The target is a DUF3088 domain-containing protein from Pseudomonadota.

Target sequence: MNTPKHPILYLLTTNFSDPEAGPGVYYCPYCIRIEGLLSAFHILRETLKIEYVDFAKPRGTLPDLTGEQNQSCPQLVFPDGDDEISAQWSVSGVGKVRAINNTRHIEAYISNRYGLPLRHP

Starting minibinder: MSRREQEELDRRIRKRLVEAIRKFAYDNGFEIHQDDLDELAYAIVAAYRDGGGRARAIIRELLVEALRGNEAKADELLEIVYEVLEELQ

In silico complex, binder last:
Amino acid sequence: MNTPKHPILYLLTTNFSDPEAGPGVYYCPYCIRIEGLLSAFHILRETLKIEYVDFAKPRGTLPDLTGEQNQSCPQLVFPDGDDEISAQWSVSGVGKVRAINNTRHIEAYISNRYGLPLRHP
Amino acid sequence: MSRREQEELDRRIRKRLVEAIRKFAYDNGFEIHQDDLDELAYAIVAAYRDGGGRARAIIRELLVEALRGNEAKADELLEIVYEVLEELQ
């Protein structure tokens, strides 16, 4: 099997356009929190497979894994199903795919899975 | 019903609300981030449990805001939301 064992972290590109929001370039306020963790804890980039996608749907390969109705970013995708930590937060994707699609749950997963500081309440 | 059983029921209701609202938003072209959708479902159940005679009005206001001020679509969604809430008594 050539599928990576690590979950795939989907993030929006850091500078994107959204004509519906008006002229200008935007950042995603949810993804930026996860970028902060990647910057603070270098192990995460060495461990997670990170996929950057454009704002416009379809967002890269994400809908093939999680369905067209679930393309929020950040999203942590488990192509081979849950591990023992992810099951408490994950939702079903296509086939055996599981995903964590809530930013606070992704933060909690990362802290627990990699032994990092917990999000301050 | 115990507090644990009530909390479990509310969790099931929130999951059903998230699914219904996400589908509605998708079908009607509204963007609602998953974090906001989860918070919306929590607020809806809280209003339903604690709002008394004002519950429906509070929930309607939440939906209007979530749909960026589209009152006609919020009224449509409100009916769907109440079907979920009442089904899982």

Every structure and binding effect described here was computed, and none was measured.

## Step 1: D35S/R68N

The binder replacements D35S/R68N had a strongly negative predicted effect. D35, on binder helix 2, had rested against target Y30, N102 and T103, hydrogen-bonding to both the backbone and side chain of T103, whereas the binder's loop residue R68 only grazed target E20. The variant could not be placed reliably. Serine may be too short to stand in for that aspartate, though the two changes were not separated. The starting design remained the baseline.

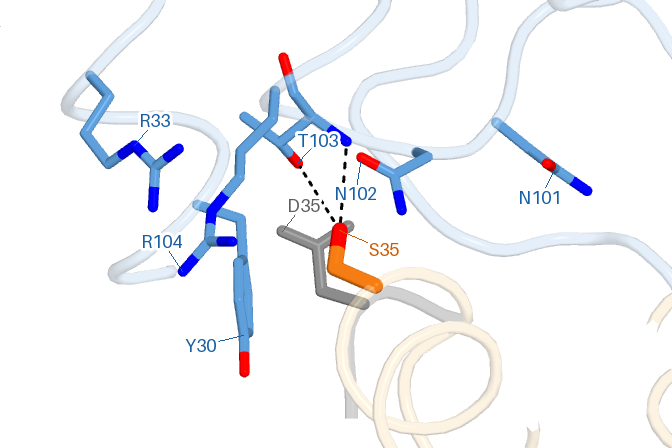
Binder D35S near target Y30, N102 and T103, with the old side chain gray, the new one orange and target residues blue. Here and below, any dashes link polar atoms that lie close in one sampled model; some don't hold up in repeat predictions, and the text doesn't count them.

## Step 2: Y26E/H33N

Y26E/H33N came out far behind in the prediction. Y26, on binder helix 1, had lain against target E68 and Q69 and hydrogen-bonded to E68. H33, in a binder loop, had touched target Y30 and S72 and bonded to the C73 backbone. No dependable binding mode remained, plausibly because both rings were gone and a new carboxylate would face target E68.

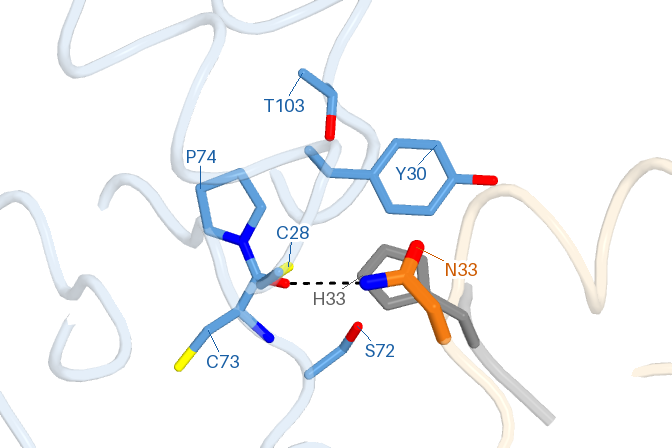
Binder H33N beside target Y30, S72 and C73.

## Step 3: R22E/E31D/H33F

For R22E/E31D/H33F, the predicted effect was negative. On binder helix 1, E22 leaned on target Q69 as arginine had. In the loop, D31 kept the salt bridge to target K57 and added R59 and F55, while F33 traded target S72 and C73 for L12 and C28, keeping Y30. Binder D36 also settled against target Y30, and binder R68 paired with target D18. These apparent gains do not explain the setback.

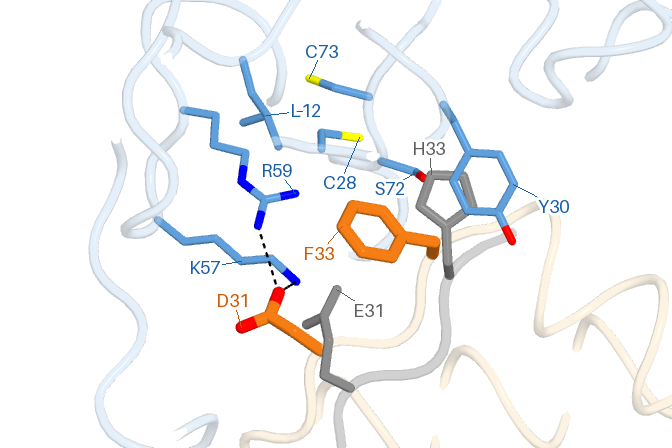
Binder H33F and E31D with target L12, C28, Y30, K57 and R59.

## Step 4: Q34N/D35S

Q34N/D35S put the design far behind the baseline in the prediction. Q34, on binder helix 2, had contacted target N101 and used its own backbone to hydrogen-bond to target S72. With it and its neighbour both shortened, the complex was poorly defined. D35S was shared with step 1, which cast suspicion on losing the bonds to target T103 but left Q34N unjudged.

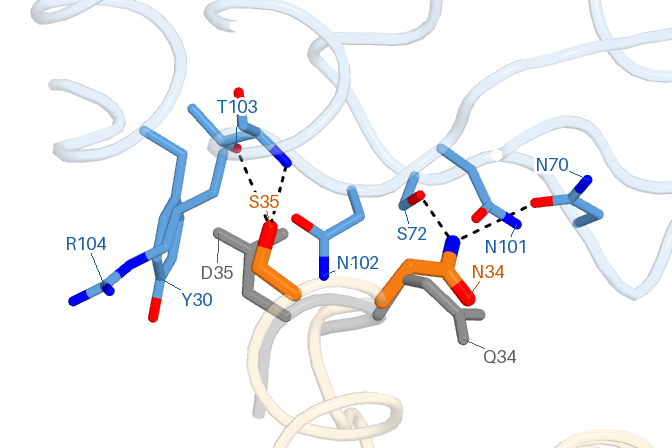
Binder D35S and Q34N with target Y30, S72, N101 and T103.

## Step 5: D36N/D38E/R68K

The predicted effect of D36N/D38E/R68K was negative. On binder helix 2, N36 retained the hydrogen bond to target Y30, and E38 retained the one to target N102 while lying more closely against it. Binder K68 brushed target E20 much as arginine had. With so little changed, the contacts offered no clear cause.

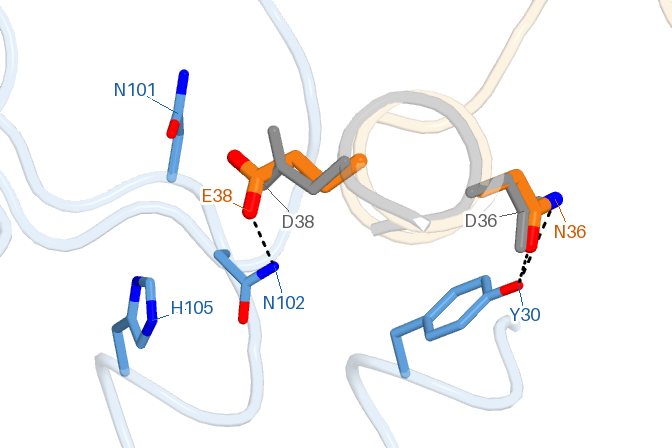
Binder D38E and D36N near target Y30 and N102.

## Step 6: R22D/D36N

With R22D/D36N, the design came out far behind in the prediction. Binder R22 had lain along target Q69, and binder D36 had bonded to target Y30, but the variant had no trustworthy placement. N36 had managed that bond in step 5, so the short acid at position 22, perhaps repelled by target E68, may have added to the damage.

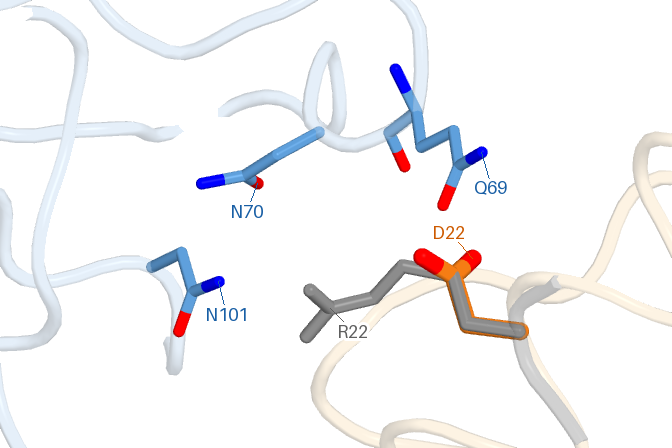
Binder R22D, overlaid on the earlier design's pose, near target Q69, N70 and N101.

## Step 7: K23T/E31Y/D35S

K23T/E31Y/D35S had a large negative predicted effect. K23, on binder helix 1, had only skimmed target Q69, while binder E31 had paired with target K57. The new contacts were too uncertain to read. D35S had now given this result with three different sets of companions, strengthening the inference that the aspartate anchors the binder at target T103.

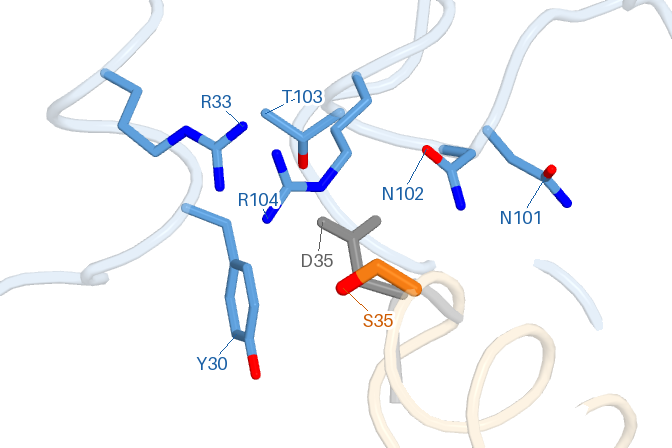
Binder D35S, superposed on the earlier design's pose, with target Y30, N102 and T103.

## Step 8: E31R/D38E

The prediction placed E31R/D38E behind the baseline. Reversing the charge at binder position 31 exchanged the salt bridge to target K57 for bridges to target D18 and E20. Binder E38 still bonded to target N102, but the backbone bond from binder Q34 to target S72 disappeared. That loss may have outweighed the new ion pairs, and either replacement could have caused it.

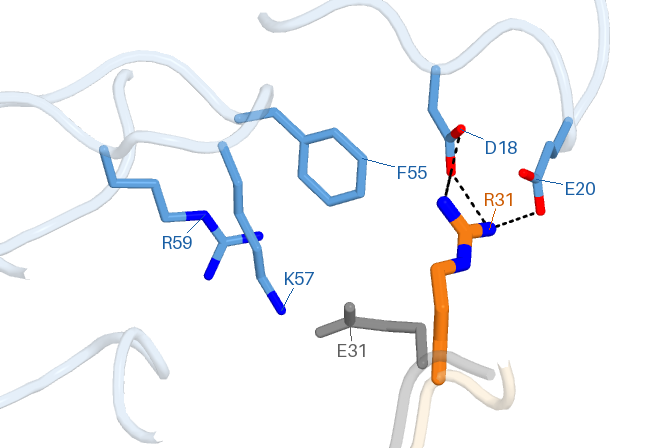
Binder E31R among target D18, E20, K57 and R59.

## Step 9: H33N/Q34F

For H33N/Q34F, the predicted effect was strongly negative. The original pair had spanned target Y30, S72, C73 and N101, and without them the binder found no convincing seat. Asparagine probably offers target Y30 less surface than a ring does, and phenylalanine may be a poor match for the polar patch around target N101.

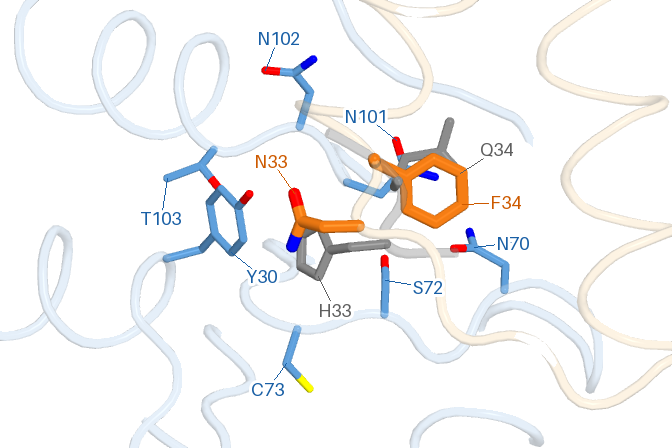
Binder H33N and Q34F facing target Y30, S72, C73 and N101.

## Step 10: E31Y/Q34D

E31Y/Q34D finished far behind in the prediction. Tyrosine removed the charge that had paired with target K57, while aspartate put a shorter, charged side chain where glutamine had met target N101. The bound arrangement was unresolved. Although the bond to target S72 used the binder's backbone, the Q34 side chain may help hold that backbone in place.

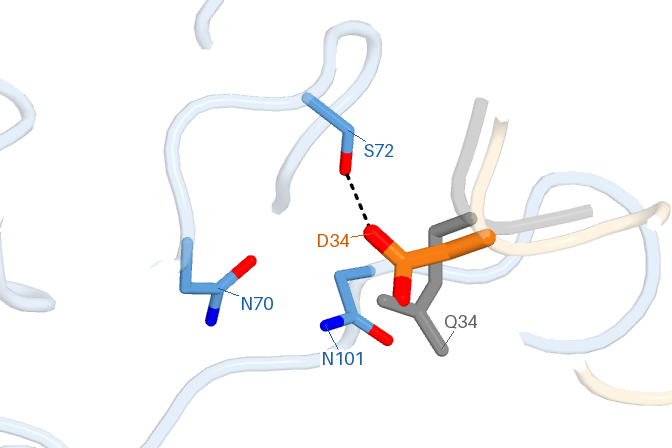
Binder Q34D next to target N70, S72 and N101.

## Step 11: E31I/Q34S/D35E

Together, E31I/Q34S/D35E had a sharply negative predicted effect. They altered the binder's partners for target K57, N101 and T103 at once, and no credible complex emerged. Keeping an acid at binder position 35 was not enough here. Its exact reach may matter, though the other replacements confound that reading.

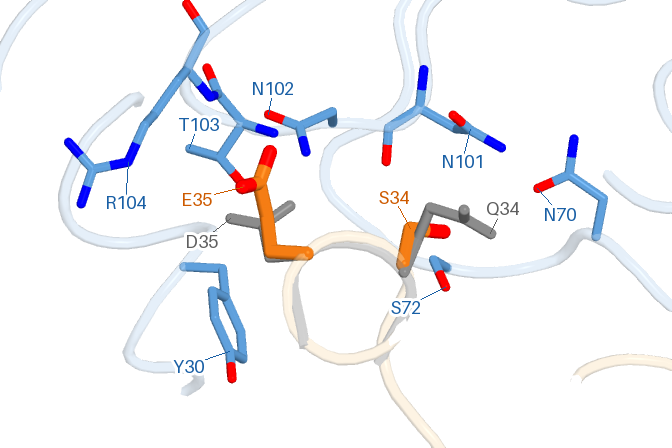
Binder D35E and Q34S, laid over the earlier design's pose, with target S72, N101 and T103.

## Step 12: Y26F/E31K

Y26F/E31K came out behind in the prediction. Binder F26 still covered target E68 and Q69 but lacked the hydroxyl that had bonded to E68. Binder K31 left target K57 for D18 and E20, as arginine had. Either the missing hydroxyl or a positive charge turning away from the target's basic patch could account for the loss.

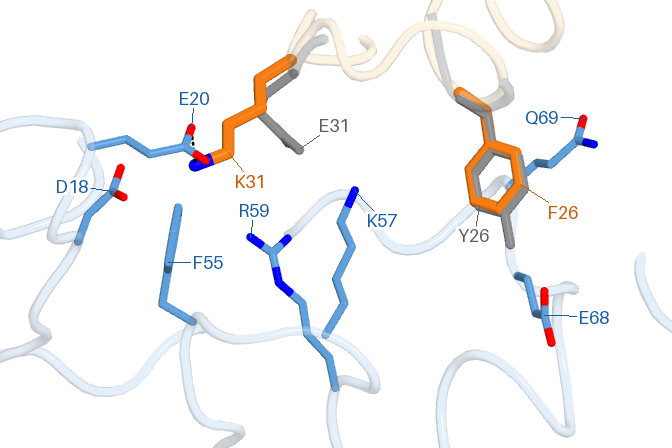
Binder Y26F and E31K with target D18, E20, K57, E68 and Q69.

## Step 13: E31P/D36E

The predicted effect was negative for E31P/D36E. Binder E36 preserved the hydrogen bond to target Y30, but P31 made only glancing contact with target K57 in place of the salt bridge. Proline has no polar side chain to offer this patch and restricts the loop, making it a plausible cause, although the longer acid may have contributed.

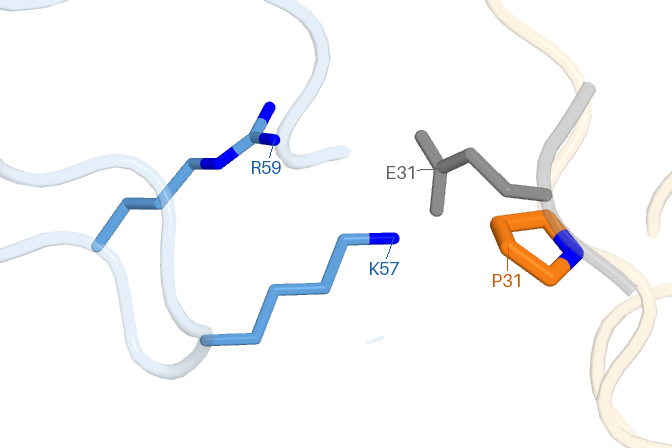
Binder E31P near target K57 and R59.

## Step 14: H33W/D36M

H33W/D36M fell behind the baseline in the prediction. Binder W33 kept target Y30 and the bond to the C73 backbone, and reached C28 and F55 instead of S72. Binder M36 touched target Y30 without hydrogen-bonding to it. Losing that polar partner may have been costly, or the indole may have been too bulky.

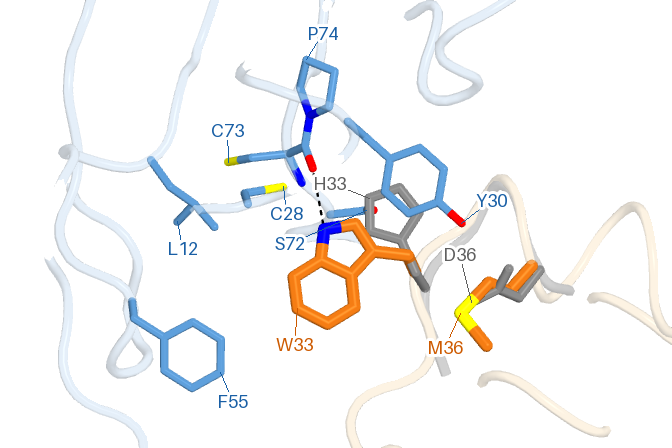
Binder H33W and D36M with target C28, Y30, F55 and C73.

## Step 15: H33M/D35T/D36Y

H33M/D35T/D36Y gave a strongly negative predicted effect. All three original binder residues had contacted target Y30, and the variant lacked a well-defined position on the target. Removing a ring and two carboxylates while adding a bulky tyrosine probably disrupted the fit around target Y30 and T103. The baseline was still the starting design.

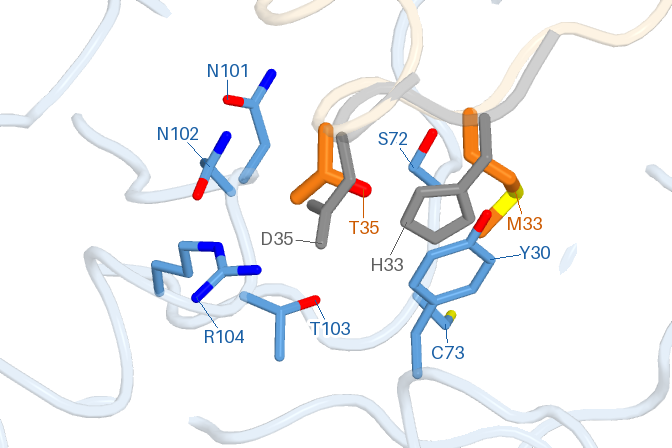
Binder D35T and H33M, overlaid on the earlier design's pose, with target Y30, C73 and T103.

## Step 16: E19K/E31Q/H33Y

E19K/E31Q/H33Y came out ahead in the prediction. Binder Q31 gave up the salt bridge to target K57, instead lying against F55 and hydrogen-bonding to R59. Binder Y33 left target S72 and C73 to nestle against C28, P29 and Y30. K19, on binder helix 1, had no persistent target contact, like the glutamate before it. Elsewhere, binder R22 gained a bond to the target Q69 backbone, and binder D36 packed against target Y30.

An aromatic ring suits a proline and tyrosine surface, and glutamine can cover a ring while accepting a hydrogen bond. Both may have helped, but no replacement was isolated. All three were carried into the new baseline.

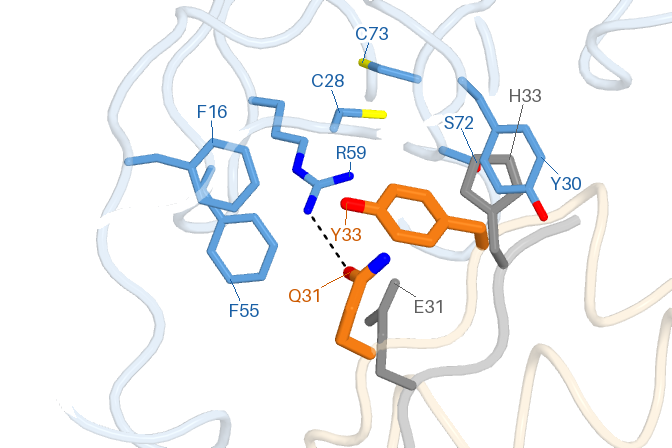
Binder H33Y and E31Q with target C28, Y30, F55 and R59.

## Step 17: Q34I/R68A

Against that baseline, Q34I/R68A had a large negative predicted effect. Binder Q34 had been hydrogen-bonding to target N101 as well as S72, and binder R68 had formed a salt bridge with target D18. Neither new side chain could make polar contacts, and the docking became unreliable. This echoed the earlier replacements of Q34, though losing the bridge may also have mattered. Neither change was kept.

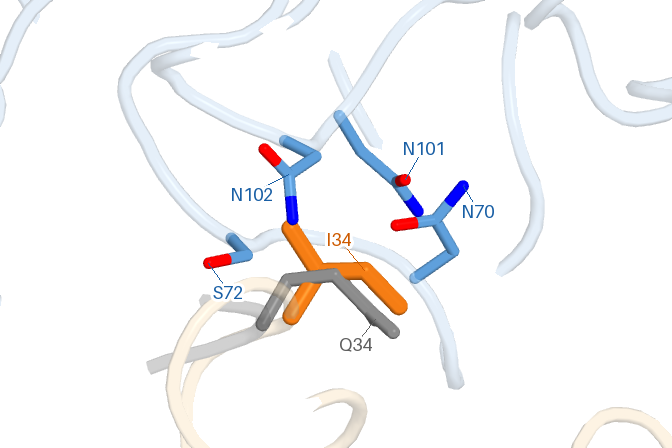
Binder Q34I, superposed on the earlier design's pose, beside target S72 and N101.

## Step 18: I13R/R22Q

The predicted effect of I13R/R22Q was positive. Position 13, on binder helix 1, made no lasting target contact with either side chain. Binder R22 had lain against target Q69 and N70 and bonded to the Q69 backbone, whereas Q22 only brushed those residues and target N101. The contacts therefore did not explain the gain. Both replacements were kept.

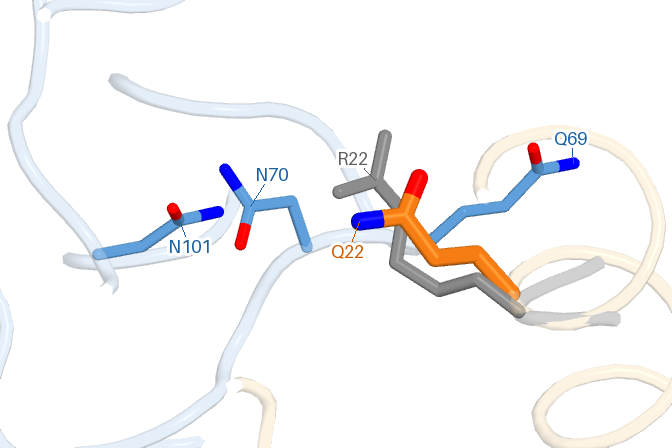
Binder R22Q near target Q69, N70 and N101.

## The resulting design

The best design carried I13R/E19K/R22Q/E31Q/H33Y. It came out far ahead of the start in the prediction, with a confidently modelled interface.

Final sequence: MSRREQEELDRRRRKRLVKAIQKFAYDNGFQIYQDDLDELAYAIVAAYRDGGGRARAIIRELLVEALRGNEAKADELLEIVYEVLEELQ

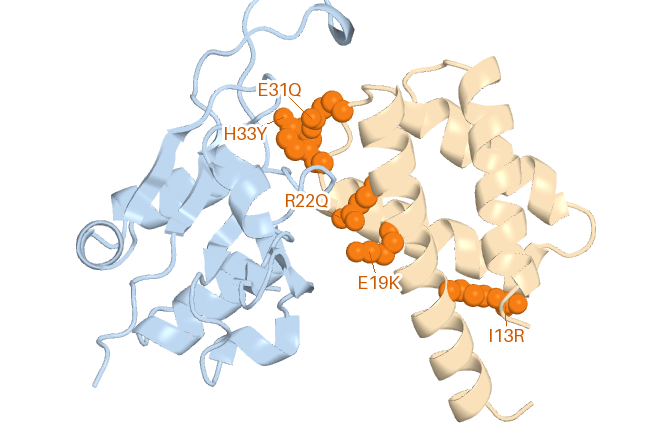
The whole final complex, with the target pale blue, the binder pale orange and side chains that differ from the start as orange spheres.

## What this target wants from a binder

The predictions favored keeping the polar face of binder helix 2: Q34 at target S72 and N101, D35 at target T103, D36 at target Y30, and D38 at target N102. Every variant that replaced Q34 or D35 fell far behind, and even conservative replacements at 36 or 38 accompanied losses. Since replacements always came in groups, these preferences are inferences.

In the binder loop, the favored combination was a neutral glutamine at 31, reaching target F55 and R59, with tyrosine at 33 against target C28, P29 and Y30. At the edges, the best model kept binder Y26 bonded to target E68, binder K23 against target Q69, and binder R68 paired with target D18.

The predictions argued against acids at binder positions 22 and 26, positive, bulky or nonpolar residues at 31, and losing the ring at 33. Extra salt bridges alone did not signal better predicted binding, and the most consistent requirement was to leave binder Q34 and D35 intact.